Designing a minibinder against a Pelagibaculum spongiae exonuclease

The target is an exonuclease from Pelagibaculum spongiae, or possibly one domain of it: MALRLLLIDLECTCCDMQSIPRESMEMIEIGAVVGELSESQFKTIDICQLYIQPEDYPQLTAFCTELTGISQLQVDAAEKLPAVLLEFAKWLDEVRPQAWGSWGKFDLRHFTFEVESKRLENPLINLQHFNIKQLFSRIHKHRVGLARAVMMSKLEFVGRHHSGVDDARNIANILAHDLKLRQAVLKRAV

The starting binder has 65 residues: MDDFDDDDDDDFLDRFAQKFERLYIEAVDDGNDRRARLLERLLRLLQEGNPPKFARVFRRFVEAQ

Backbone model:
Amino acid sequence: MALRLLLIDLECTCCDMQSIPRESMEMIEIGAVVGELSESQFKTIDICQLYIQPEDYPQLTAFCTELTGISQLQVDAAEKLPAVLLEFAKWLDEVRPQAWGSWGKFDLRHFTFEVESKRLENPLINLQHFNIKQLFSRIHKHRVGLARAVMMSKLEFVGRHHSGVDDARNIANILAHDLKLRQAVLKRAV
Amino acid sequence: MDDFDDDDDDDFLDRFAQKFERLYIEAVDDGNDRRARLLERLLRLLQEGNPPKFARVFRRFVEAQ
Repeated sequence: MALRLLLIDLECTCCDMQSIPRESMEMIEIGAVVGELSESQFKTIDICQLYIQPEDYPQLTAFCTELTGISQLQVDAAEKLPAVLLEFAKWLDEVRPQAWGSWGKFDLRHFTFEVESKRLENPLINLQHFNIKQLFSRIHKHRVGLARAVMMSKLEFVGRHHSGVDDARNIANILAHDLKLRQAVLKRAV
Repeated sequence: MDDFDDDDDDDFLDRFAQKFERLYIEAVDDGNDRRARLLERLLRLLQEGNPPKFARVFRRFVEAQ
């Protein structure tokens, strides 16, 4: 059995811990890796990295820049969400994933919320989602962030000064290393 | 617990914790003990759920750069 799996990590605007209402956060990077998942491997097919200019809060805070590593220059040079979603959708039509996953549920919930609240078409709407963090935590009996999961897997962490695409690559590397995790995803694929 | 709890706030806090854990690991790898100690404190404050104290310690972390 094989599954074409899309892995996504989002970066969003933020002000400080818990001070921004959910509706005020805006995506500023989509990092994506698509690959073929089987019991024997996870093999990367392609990657996609898209920066997004935030509309409601166009000026990044120092908190956001330090936490994400994304600069004001990068977002100022980027397209706004409607154009970025069209580009992302075009890439999805090329790579044709059957499902997607992320490290936790935040990426699913926020992508859905922001896209729908801005009245845009959701290109992920028909794809099954996997919370890879939850599956990892159940197998290894630890609730851990991505960086710690990479350490637990005895892998080298990709991307010292972070982008979302590097985080998506780190999830892919864990899947490539961890047979039980690959089996858990494949068992649940519809 | 096999599935999600129904609390969205855990996903939000987990996101920040993931980012600070990454920074912590980098500081340790770089041998930057001061930075590593501030990041460890920030991670503990995320777990405690104390936003005002977190904000004060985070300000010190940024200024120490």

The site combines acidic target residues (D9, E11, D167), hydrophobic ones (M17, M25, F63, L67, F106) and basic ones (K105, K133, R148). The binder meets it mainly through its first helix. Every structure and outcome here reflects how a prediction model sees the interface, and none is a laboratory measurement. Each round mutates the baseline, the best design so far.

Round 1 introduces F4W and R22K, and predicted binding stays about the same. In the first helix, lysine keeps the salt bridge to target D167 but loses contact with target H162, suggesting that charge matters more here than arginine's shape. W4, in the opening loop, rests against target R143. Neither mutation is kept.

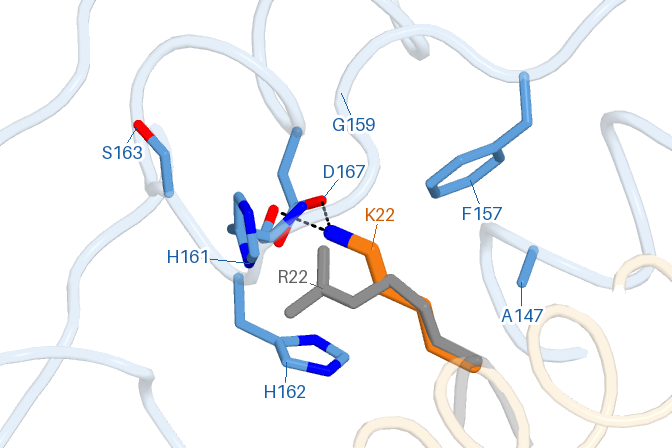
R22K is shown near target F157, H162 and D167, with the old side chain gray, the new one orange and the target's residues blue. In every panel, a dashed line is a polar contact in that particular model; the text follows the consensus of the predictions, so the two can differ.

Round 2 pairs F16L with N50Q and is expected to leave affinity about unchanged. Binder F16 touches target C14, F63 and L67, while the smaller leucine reaches only F63, a loss that seems tolerable. Loop position 50 has no lasting target contact in either form. The baseline stands.

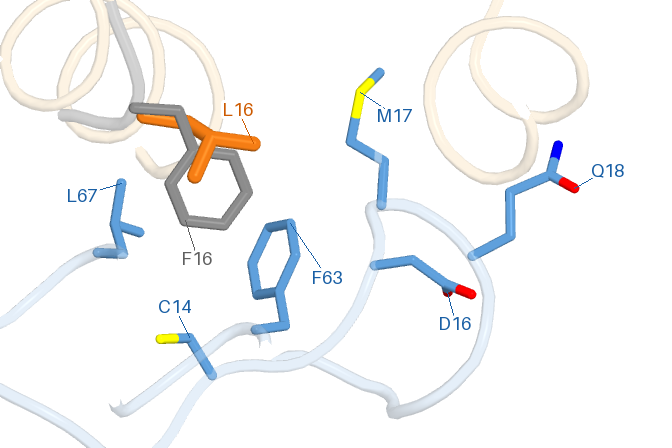
F16L is shown with target C14, F63 and L67.

In round 3, F12Y and R15W are predicted to boost binding greatly. Tryptophan gives up arginine's salt bridge to target E11 but keeps the hydrogen bond to the target L10 backbone and the contact with F106. It also spreads across target E11, C12, C14, M25 and L67, a largely nonpolar surface that plausibly suits a broad ring. Y12 adds target R22 to its contact with M25. The credit cannot be divided, and both mutations enter the baseline.

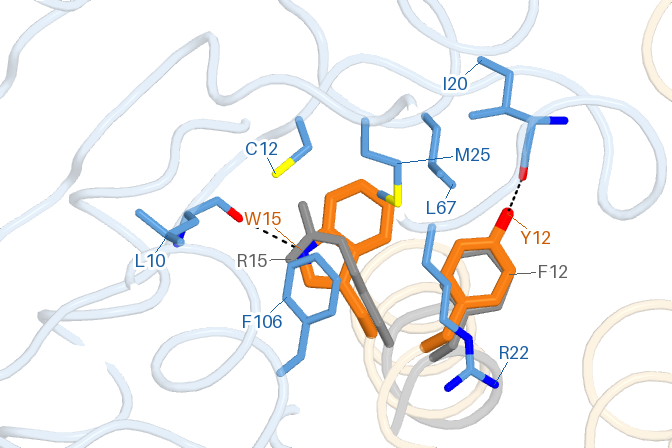
R15W and F12Y are shown with target L10, C12, R22, M25, L67 and F106.

Round 4 combines F16Y, K19L and P51S, and the design is predicted to bind worse. Y16 keeps its neighbors and adds a hydrogen bond to the target C15 backbone, while position 51 stays clear of the target. Leucine at 19 still touches target L67 but cannot replace lysine's salt bridges to D9, E11 and D167, the likeliest cost. All three are dropped.

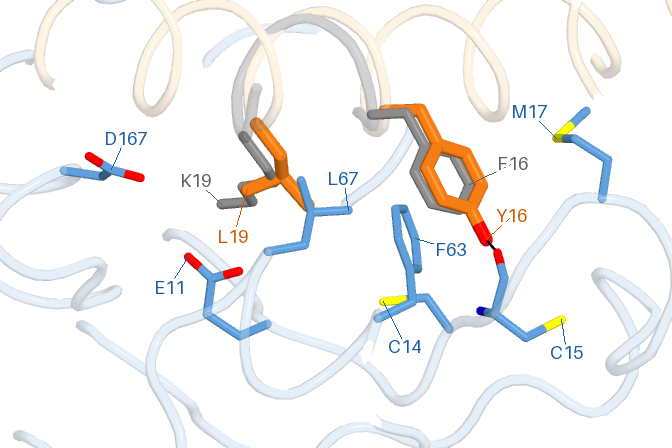
F16Y and K19L are shown with target E11, C15, F63, L67 and D167.

With D9E, L13H and D30E, round 5 makes little difference to expected affinity. Binder loop position 9 switches its salt bridge from target R143 to K133, position 13 has no persistent partner, and E30 loses the bridge to target R160. These outlying charge pairs appear negotiable. The baseline is unchanged.

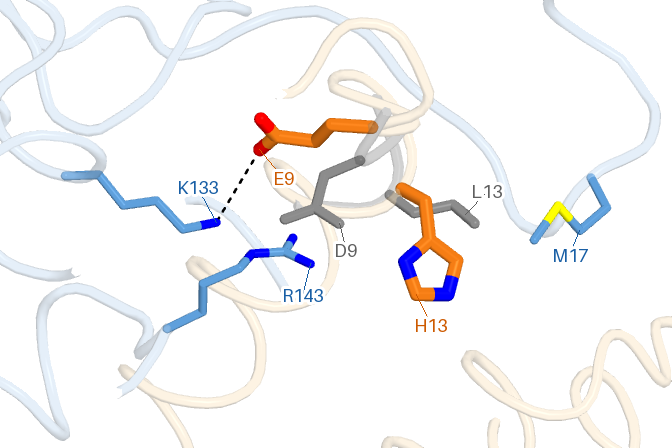
D9E and L13H are shown with target M17, K133 and R143.

Round 6 tries D10Q, Y12F and R22N, which are expected to reduce affinity sharply. Binder R22 bridges target E11 and D167, whereas the short, neutral asparagine offers a hydrogen bond to D167 and no charge. Binder Q10 loses the salt bridge to the target's own R22, while F12 keeps tyrosine's neighbors. Since lysine at 22 was tolerated, lost charge is a reasonable suspect, though no mutation is isolated. None is retained.

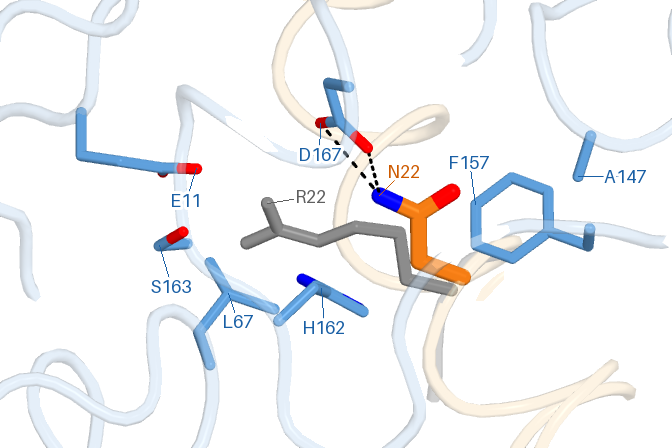
R22N is shown with target E11, L67, F157 and D167.

Round 7 makes W15Y and E21Y, together predicted to diminish binding. Y15 hydrogen-bonds to the target C12 backbone instead of L10 and keeps M25 and F106, but no longer lies against C14 or L67. Y21 settles against target A147 and R148. The smaller ring at 15 probably covers too little surface, and the pair is discarded.

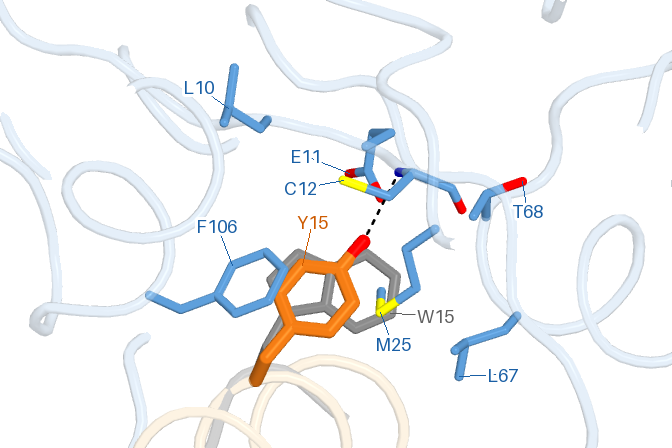
W15Y is shown with target L10, C12, M25, L67 and F106.

Round 8 brings D11P, I25F and F54H, and this design is predicted to bind better. P11 stays against target K105, F106 and R109, although the salt bridge to R109 goes; proline may steady the start of the helix. F25 keeps target M151 and trades F157 for A147 and R148, offering them a broad nonpolar face. H54, in the third helix, only grazes target D16 and F63. Any of these could contribute, and all three carry forward.

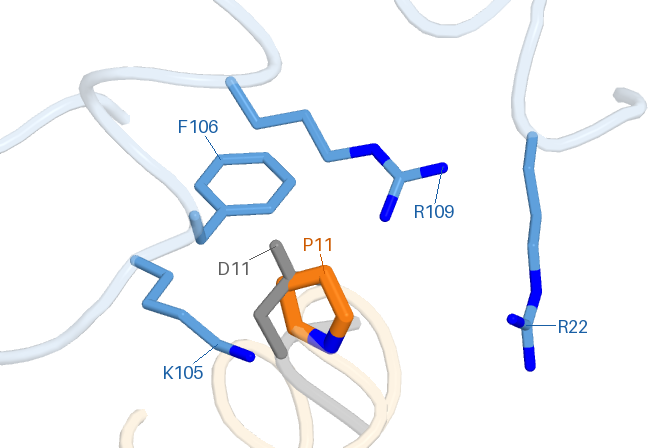
D11P is shown with target K105, F106 and R109.

For F4W and E26Q in round 9, predicted affinity hardly moves. W4 keeps target S137 and K141 but loses R143, so the larger ring brings no evident benefit. Q26, in the first helix, touches target H162 without glutamate's hydrogen bond and leaves R160. Neither is adopted.

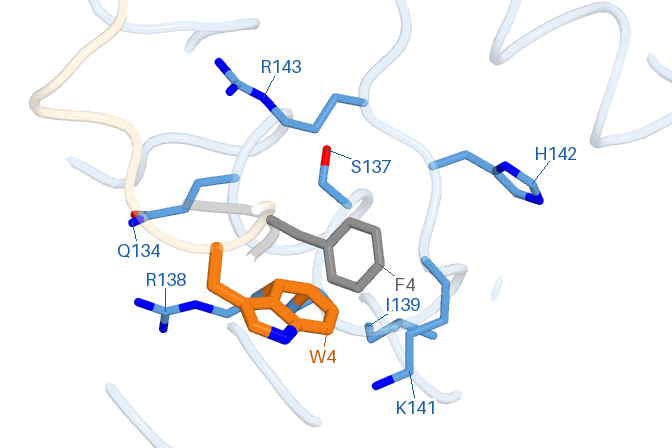
F4W is shown with target S137, K141 and R143.

Round 10 tests D5E with E26Q, for essentially no change in predicted binding. Binder loop position 5 exchanges a salt bridge to target R138 for contact with R143. Here Q26 hydrogen-bonds to the target R160 backbone and touches H162, so position 26 seems not to need a charge. The baseline holds.

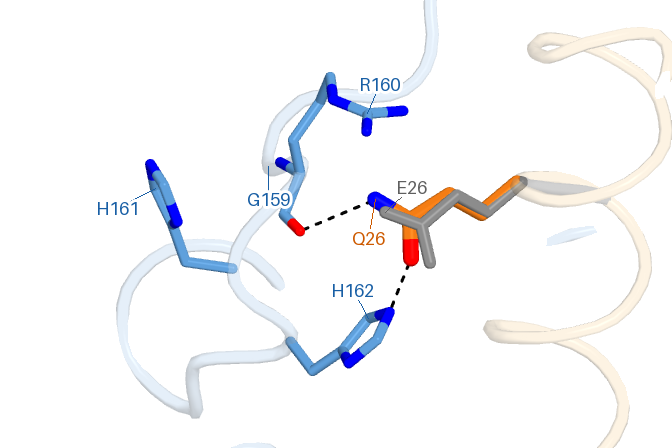
E26Q is shown with target R160 and H162.

In round 11, D7E and Y12I are expected to bind about as well as the baseline. E7 loses a backbone hydrogen bond to target K105. I12 lacks tyrosine's hydrogen bond to target H110 but still meets target R22, M25 and F106, suggesting that hydrophobic bulk suffices there. Both are set aside.

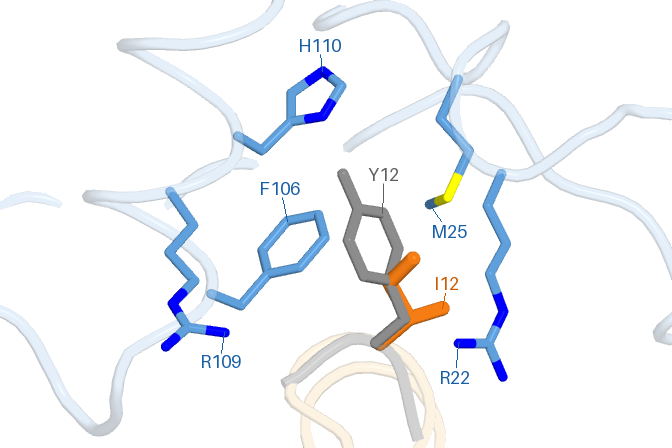
Y12I is shown with target R22, M25, F106 and H110.

Round 12 introduces K19Q, L23N and V62F, and predicted binding diminishes. Glutamine is polar but neutral, and loses the salt bridges to target D9, E11 and D167. N23 gains a hydrogen bond to the target L67 backbone but leaves H162, and F62, in the third helix, shifts from target E66 to F63. As in round 4, the missing charge at 19 is the probable cause. The mutations are dropped.

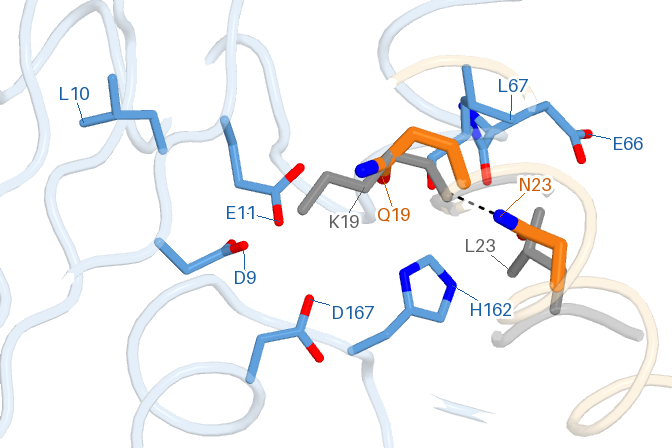
K19Q and L23N are shown with target D9, E11, L67, H162 and D167.

K19E and D29W, in round 13, are expected to reduce affinity severely. The model cannot place this binder reliably, so its new contacts are unknown. Glutamate at 19 would face the acidic target D9, E11 and D167, making repulsion a likely explanation, though D29W also removes a salt bridge to target R160. Neither is kept.

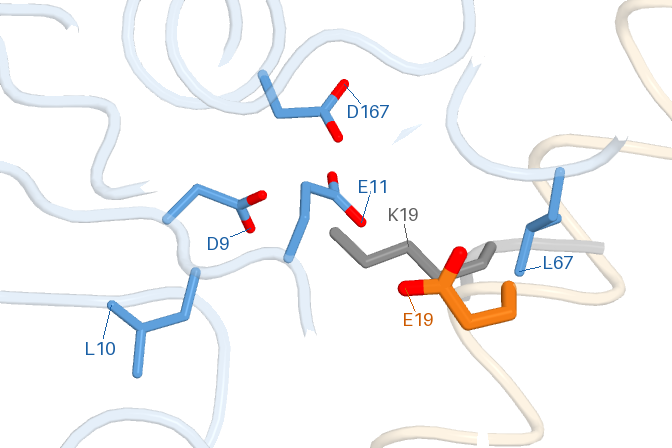
K19E is shown with target D9, E11 and D167.

Round 14 joins W15Y to Q65Y, and the result is predicted to bind worse. Y15 hydrogen-bonds to target E11 and the C12 backbone but gives up C14 and L67, while Y65, at the binder's tail, only brushes target E66. Seeing this outcome with a different partner mutation strengthens the inference that tryptophan's size matters. The baseline remains.

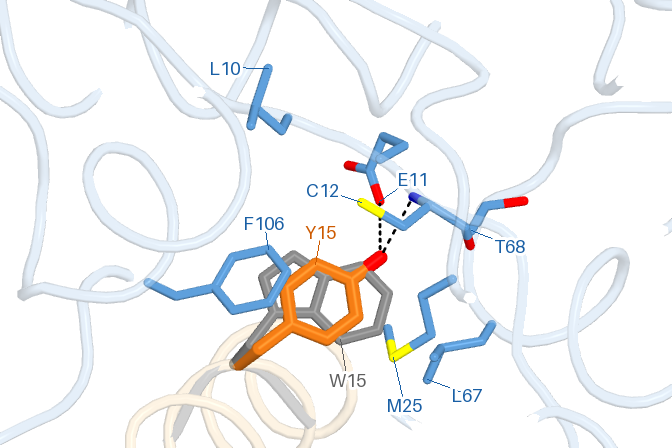
W15Y is shown with target E11, C12, M25, L67 and F106.

Round 15 makes P52A and H54A, which are expected to enhance affinity. A52 just grazes target Q18, and A54 loses histidine's faint contacts with target D16 and F63. Elsewhere, binder Q18 meets target W103 and binder R35 regains a salt bridge to target E66. The contacts do not clearly explain the gain, though alanine may favor the third helix. Both are kept.

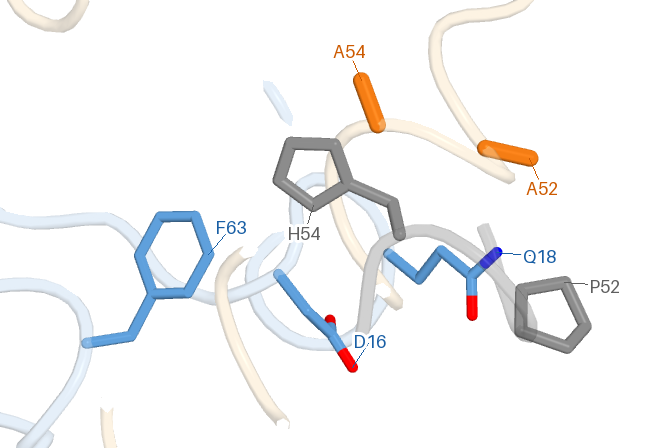
P52A and H54A are shown with target D16, Q18 and F63.

This design is the best overall. It differs from the start by D11P, F12Y, R15W, I25F, P52A and F54A, and is predicted to bind far better, with a confidently modelled interface.

The final sequence is: MDDFDDDDDDPYLDWFAQKFERLYFEAVDDGNDRRARLLERLLRLLQEGNPAKAARVFRRFVEAQ

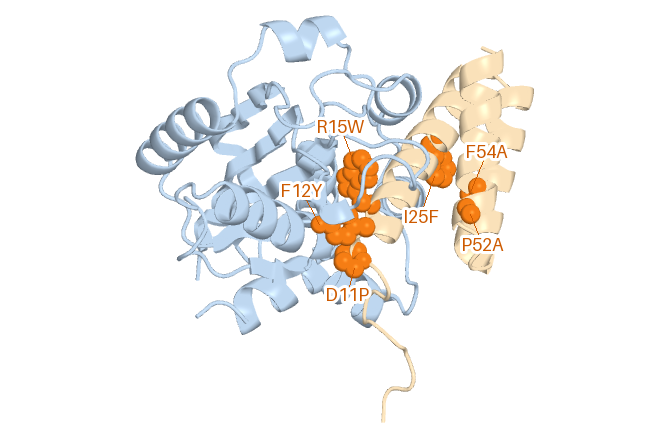
The whole final complex is shown with the target pale blue, the binder pale orange and side chains that differ from the start as orange spheres.

The predictions favor a binder whose first helix carries the interface. Position 15 wants tryptophan, reaching from the target L10 backbone across C14, M25, L67 and F106. Position 19 wants a positive charge for target D9, E11 and D167, and position 22 appears to want arginine or lysine near the same acids. Hydrophobic side chains suit position 12, against target M25 and F106, and position 16, against target F63. P11, F25, A52 and A54 are favored as parts of combinations, while the acidic opening loop tolerates several changes. The predictions argue against tyrosine at 15, a neutral residue at 19 or 22, and above all an acid at 19, although each was tried only alongside other mutations.